# Varying a Minibinder Against Dihydroneopterin Aldolase

The target is dihydroneopterin aldolase from Campylobacter, an enzyme of folate biosynthesis. The site is a largely helical surface, bordered by loops, where hydrophobic side chains lie among charged ones.

Target sequence: MQEFKLKIKDLEFETIIGILDFEREKKQRIVLNAEFLYEFSEEILDYRLLREFLLQAFDKNFDTLENALVYFQEHIPKNFKNITYFHIELSKTQIFKDCLVSVSLEYKR

The starting minibinder has 77 residues and meets the site mainly through its second and third helices.

Starting sequence: GQEEYEKLSDEELEKEMRKELKKRMKRLLKRGYTEDDVFFLIKNLGENMFGDSKRVKRLTKKVAKKLYKEVKKELAQ

Every structure and every change in binding described here is a prediction, with no measurement behind it. Each step edits the current lead, the best binder so far, and is compared with it.

## Step 1: Arg24 to Leu

Binder Arg24, in helix 2, forms a salt bridge with target Asp59. With Leu in its place, the variant ranks worse and is set aside. The model cannot place it reliably on the target, plausibly because a short, uncharged side chain has no way to pair with the carboxylate.

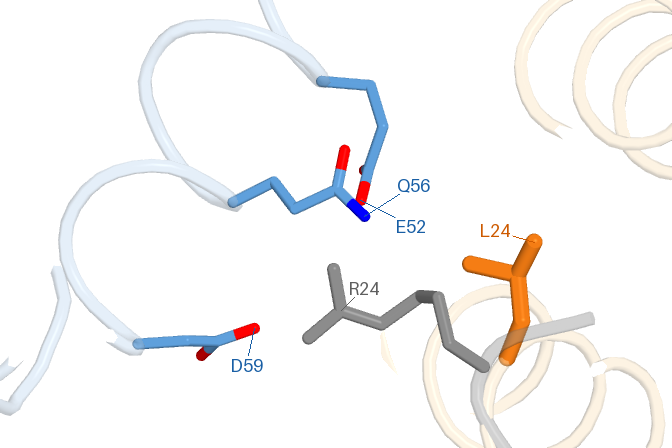
Arg24 to Leu, with the old side chain in gray, the new one in orange, and target Glu52, Gln56 and Asp59 in blue. In every panel, a dashed line is a polar contact in that particular model; the text goes by what most predictions agree on, which may be fewer bonds.

## Step 2: Phe40 to Gln

In helix 3, binder Phe40 rests against target Leu49, Phe53, Asn79 and Phe80. Changing it to Gln reduces predicted binding, so Phe stays. No dependable complex emerges; a polar amide is probably a poor substitute for a ring in this mostly hydrophobic patch.

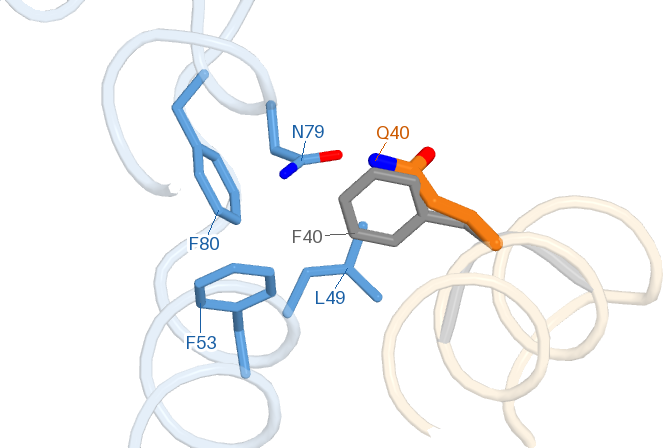
Phe40 to Gln, overlaid on the earlier design's pose, with target Leu49, Phe53, Asn79 and Phe80.

## Step 3: Tyr33 to Asp

Binder Tyr33, in the loop between helices 2 and 3, lies against target Arg48. The Asp variant ranks lower and is dropped. Its position on the target is uncertain, but the result suggests that a broad ring serves better beside this arginine than an opposite charge does.

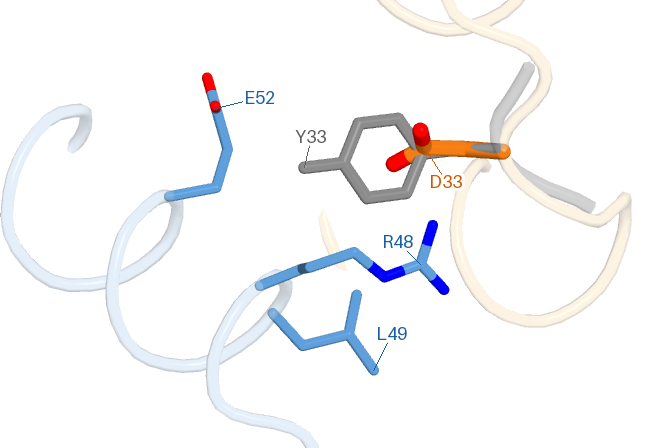
Tyr33 to Asp, superimposed on the earlier design's pose, with target Arg48, Leu49 and Glu52.

## Step 4: Met49 to Leu

Binder Met49, in helix 3, has no persistent contact with the target. Replacing it with Leu greatly improves predicted binding, and this variant becomes the current lead.

The new Leu only grazes target Asp59. Next door, binder Asn48 moves its hydrogen bond from the backbone of target Ala57 to that of Gln56, and trades packing against Tyr71 for a hydrogen bond to it. Binder Asn44 loses its hydrogen bond to target Asn79. These shifts do not explain so large a gain, though the less flexible Leu may steady the helix.

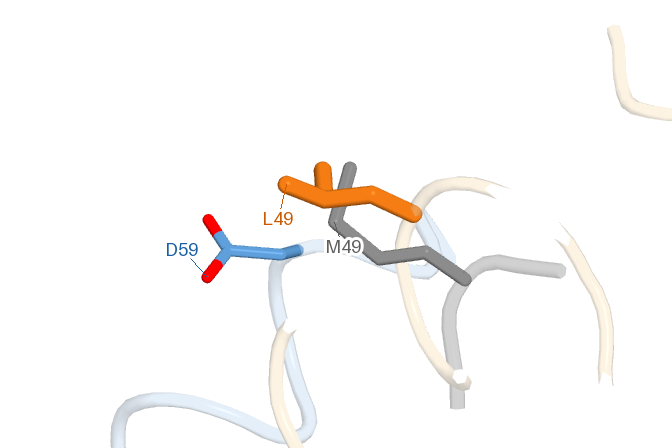
Met49 to Leu, beside target Asp59.

## Step 5: Phe40 to Gln

Gln again replaces binder Phe40, which still touches target Leu49, Phe53, Asn79 and Phe80 in the new lead. The variant ranks far worse and is discarded. Once more the model finds no convincing complex, so the edit of step 4 apparently cannot make up for the missing ring.

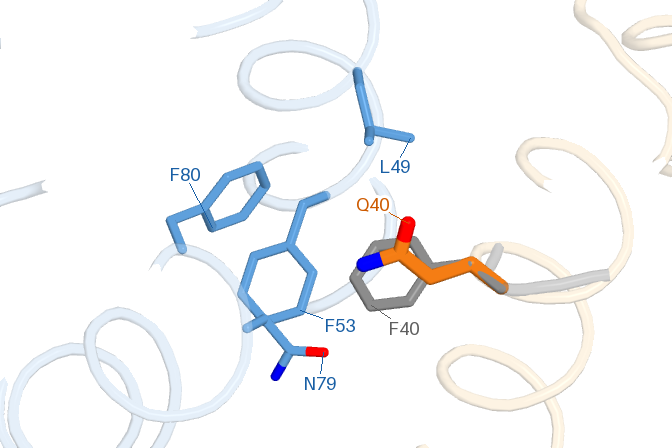
Phe40 to Gln, with target Leu49, Phe53, Asn79 and Phe80.

## Step 6: Phe40 to Ile

This edit puts Ile in place of binder Phe40, facing the same patch with another hydrophobic side chain. By the model, the variant is far less likely to bind, and Phe is retained. Its placement is unresolved. Hydrophobicity alone seems insufficient, as the shorter, branched Ile may lack the reach and flat face to meet target Phe53 and Phe80.

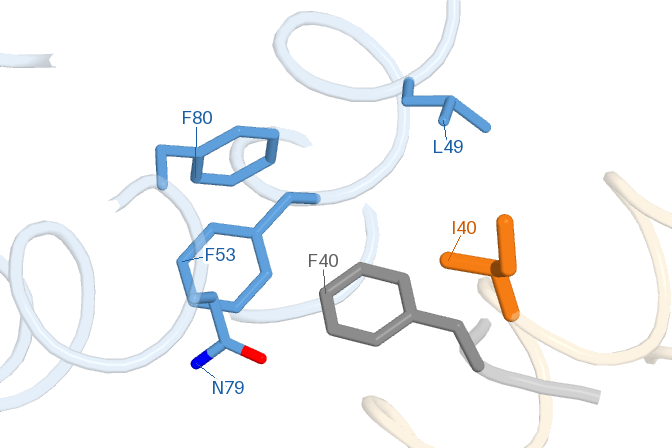
Phe40 to Ile, with target Leu49, Phe53, Asn79 and Phe80.

## Step 7: Asp37 to Tyr

Binder Asp37, in helix 3, touches target Leu49 and sits near the like charge of target Asp46. With Tyr here, the design ranks far lower and the lead stands. No trustworthy contacts can be read, but the ring may be too bulky for this spot, outweighing any relief from repulsion.

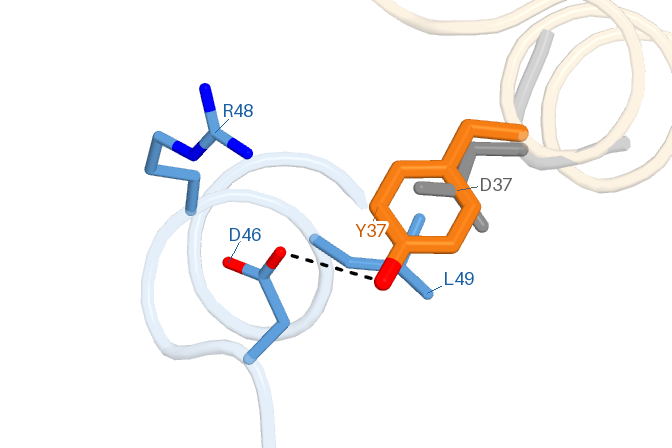
Asp37 to Tyr, near target Asp46, Arg48 and Leu49.

## Step 8: Edits at positions 24, 33, 40 and 48

The binder takes Arg24 to Phe, Tyr33 to Trp, Phe40 to Met and Asn48 to Gln together. In the current lead, Arg24 pairs with target Asp59, Tyr33 lies on target Arg48 and hydrogen-bonds to its backbone, and Phe40 covers the hydrophobic patch. Asn48 contacts target Gln56, Lys60 and Tyr71.

The combination is far inferior by the score and is not kept. The model settles on no clear arrangement. Losing the salt bridge and the Phe ring may both contribute, but no single edit can be blamed.

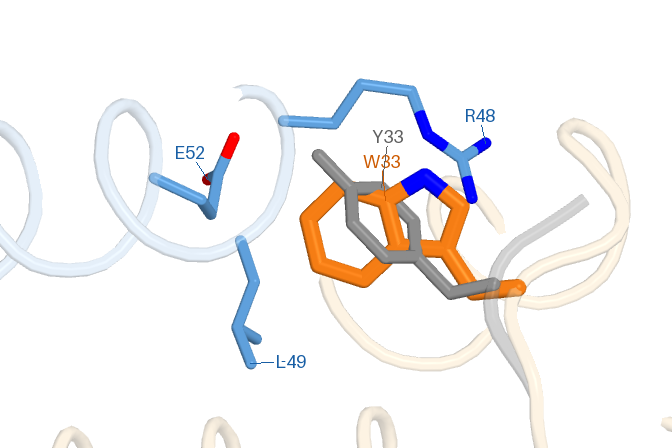
Tyr33 to Trp, overlaid on the earlier design's pose, with target Arg48, Leu49 and Glu52.

## Step 9: Tyr33 to Phe

Phe removes just the hydroxyl from binder Tyr33, which leans on target Arg48 and hydrogen-bonds to its backbone. The variant ranks higher and becomes the current lead. The hydrogen bond disappears, while the ring stays against target Arg48 and also touches Glu52. Aromatic packing therefore appears to be what matters here, and Phe may supply it with less cost in shedding water.

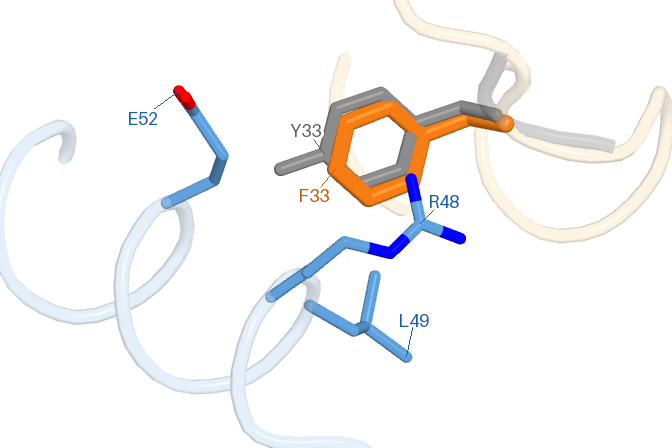
Tyr33 to Phe, with target Arg48, Leu49 and Glu52.

## Step 10: Edits at positions 28, 33, 37 and 45

The binder edits are Leu28 to Phe, Phe33 to Val, Asp37 to His and Leu45 to Asn. Beforehand, Leu28 in helix 2 touches target Glu52, and Phe33 meets target Arg48 and Glu52. In helix 3, Asp37 lies by target Asp46 and Leu49, and Leu45 rests on target Gln56 and Asp59.

Predicted binding falls sharply, and the lead is unchanged. The variant has no well-defined placement. Reshaping several packing residues may spoil the fit, although their effects cannot be separated.

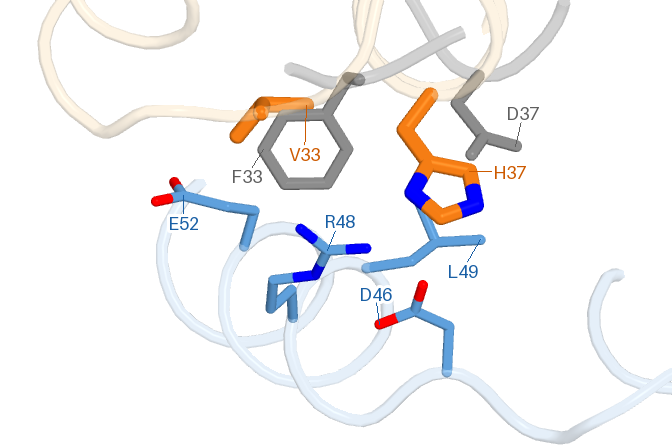
Asp37 to His and Phe33 to Val, with target Asp46, Arg48, Leu49 and Glu52.

## Step 11: Asp37 to Gln

Binder Asp37, against target Leu49 and near the negative Asp46, becomes a neutral Gln. Predicted binding is essentially unchanged, so the lead keeps Asp. Gln hydrogen-bonds to target Asp46 and still touches Leu49. Meanwhile, binder Asn48 exchanges its hydrogen bonds to target Gln56 and Tyr71 for one to the Ala57 backbone, which may offset any local benefit.

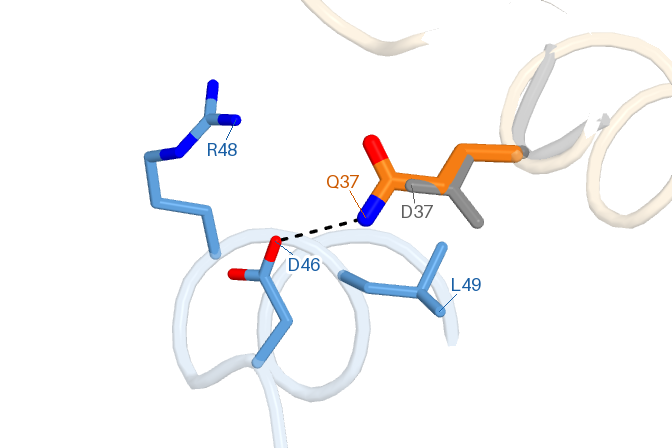
Asp37 to Gln, with target Asp46, Arg48 and Leu49.

## Step 12: Edits at positions 20, 36, 37 and 48

This step combines binder Glu20 to Lys, Asp36 to Lys, Asp37 to Gln and Asn48 to Ile. Glu20 in helix 2 and Asp36 in helix 3 have no lasting target contacts, while Asp37 adjoins target Asp46 and Leu49. Asn48 touches target Lys60 and hydrogen-bonds to Tyr71 and the Gln56 backbone.

The variant is superior by the score, and all four edits pass into the current lead. Lys20 still has no steady partner, Lys36 forms a salt bridge with target Glu43, and Gln37 hydrogen-bonds to target Asp46. Ile48 lies against target Gln56, Asp59 and Lys60, and binder Phe33 loses touch with target Glu52. A more positive binder plausibly suits this acid-rich site, but the credit belongs to the set; Gln37 alone makes no clear difference in step 11.

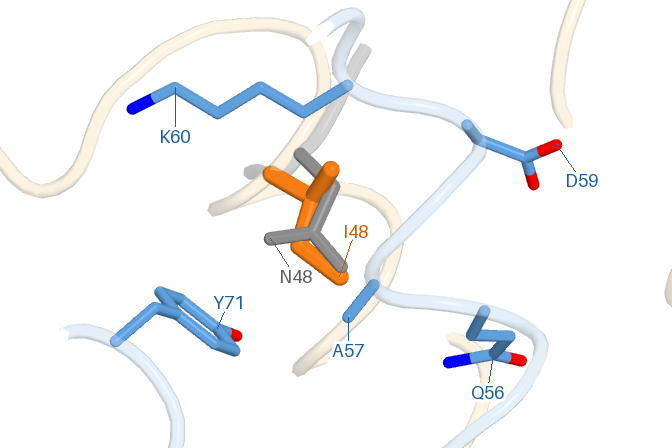
Asn48 to Ile, with target Gln56, Ala57, Asp59, Lys60 and Tyr71.

## Step 13: Leu49 to Ile

Binder Leu49, which brushes target Asp59, is exchanged for its isomer Ile. The two designs rank about equally, and Leu remains. Ile makes no consistent target contact, suggesting that the light touch on Asp59 is not the source of the gain in step 4.

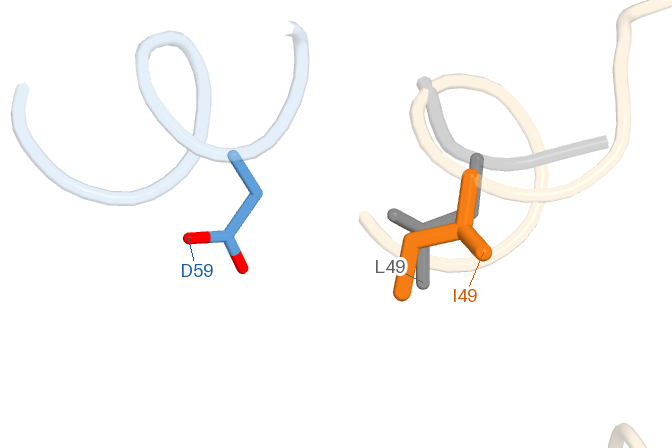
Binder Leu49 to Ile, with target Asp59.

## Step 14: Gln37 to Leu

Binder Gln37 hydrogen-bonds to target Asp46 and sits against target Leu49. Substituting Leu gives a design that ranks worse, so Gln is kept. The packing survives but the hydrogen bond does not. Since Asp and Gln rank alike in step 11, the penalty may come from placing a nonpolar group beside the target's carboxylate.

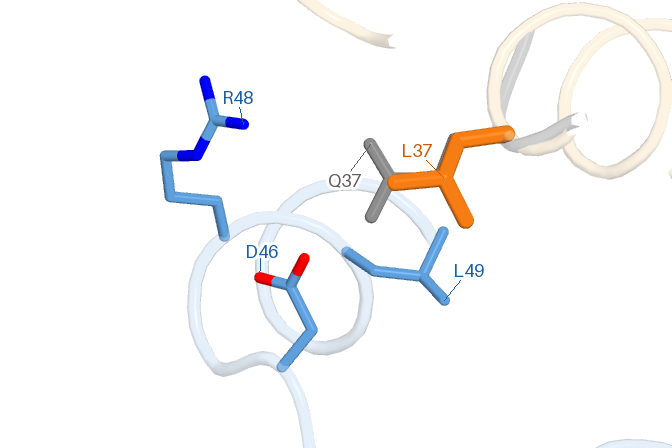
Gln37 to Leu, with target Asp46, Arg48 and Leu49.

## Step 15: Ile48 to Arg

Binder Ile48, in helix 3, contacts target Gln56, Asp59 and Lys60. With Arg there, the design is more likely to bind, by the model, and becomes the current lead.

The Arg hydrogen-bonds to the backbone of target Ala57 and Lys60, and lies against both residues as well as Phe62 and Tyr71. Binder Asn44 regains its hydrogen bond to target Asn79, and binder Leu49 now meets target Lys60. The long side chain's bonding and packing probably outweigh its closeness to the positive charge of Lys60.

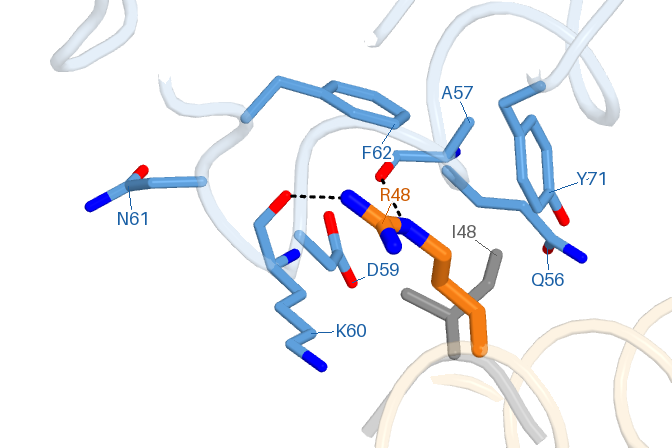
Ile48 to Arg, with target Ala57, Lys60, Phe62, Tyr71 and their neighbors.

## Step 16: Arg24 to Asn

Binder Arg24, still paired with target Asp59, is shortened to Asn. The variant ranks lower, so Arg stays. Asn scarcely reaches Asp59 and the salt bridge is gone. Taken with step 1, this suggests that the position needs length and positive charge.

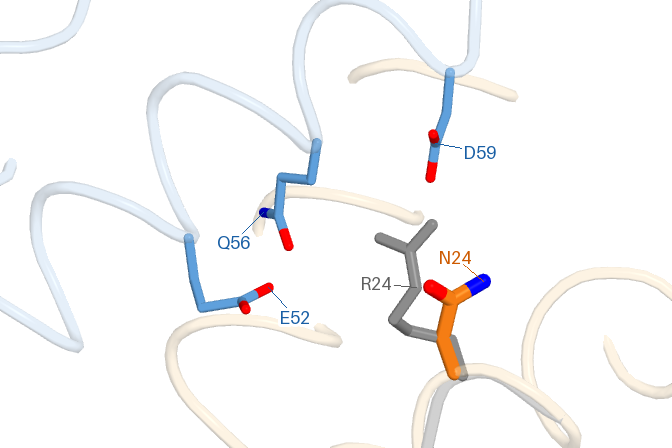
Arg24 to Asn, with target Glu52, Gln56 and Asp59.

## What this target wants from a binder

The best design overall comes from step 15 and ranks far better than the start. It carries Glu20 to Lys, Tyr33 to Phe, Asp36 to Lys, Asp37 to Gln, Asn48 to Arg and Met49 to Leu, and its interface is predicted with confidence.

Final sequence: GQEEYEKLSDEELEKEMRKKLKKRMKRLLKRGFTEKQVFFLIKNLGERLFGDSKRVKRLTKKVAKKLYKEVKKELAQ

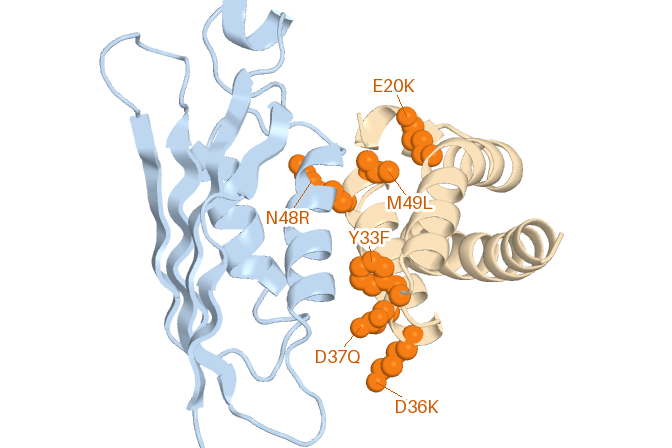
The final complex, with the target in pale blue, the binder in pale orange, and side chains that differ from the start as orange spheres.

The predictions favor a hydrophobic center on binder helix 3, with Phe40 against target Leu49, Phe53 and Phe80. Binder Leu41 and Leu45 extend this packing, though neither is tested alone. In the binder's loop, Phe33 suits target Arg48. At binder position 49, Leu is strongly preferred to Met and Ile does about as well, for reasons the contacts leave unclear.

Around that center, the predictions favor long, positive binder side chains: Arg24 for target Asp59, and Arg48 for the target backbone at Ala57 and Lys60. Binder Arg27 and Arg31 pair with target Glu52, and binder Lys36 with target Glu43, although their separate contributions are unknown. Binder position 37 does best with a modest polar residue such as Gln or Asp.

The model disfavors Gln or Ile at binder position 40, Asp at 33, Leu or Asn at 24, and a bulky or nonpolar side chain at 37.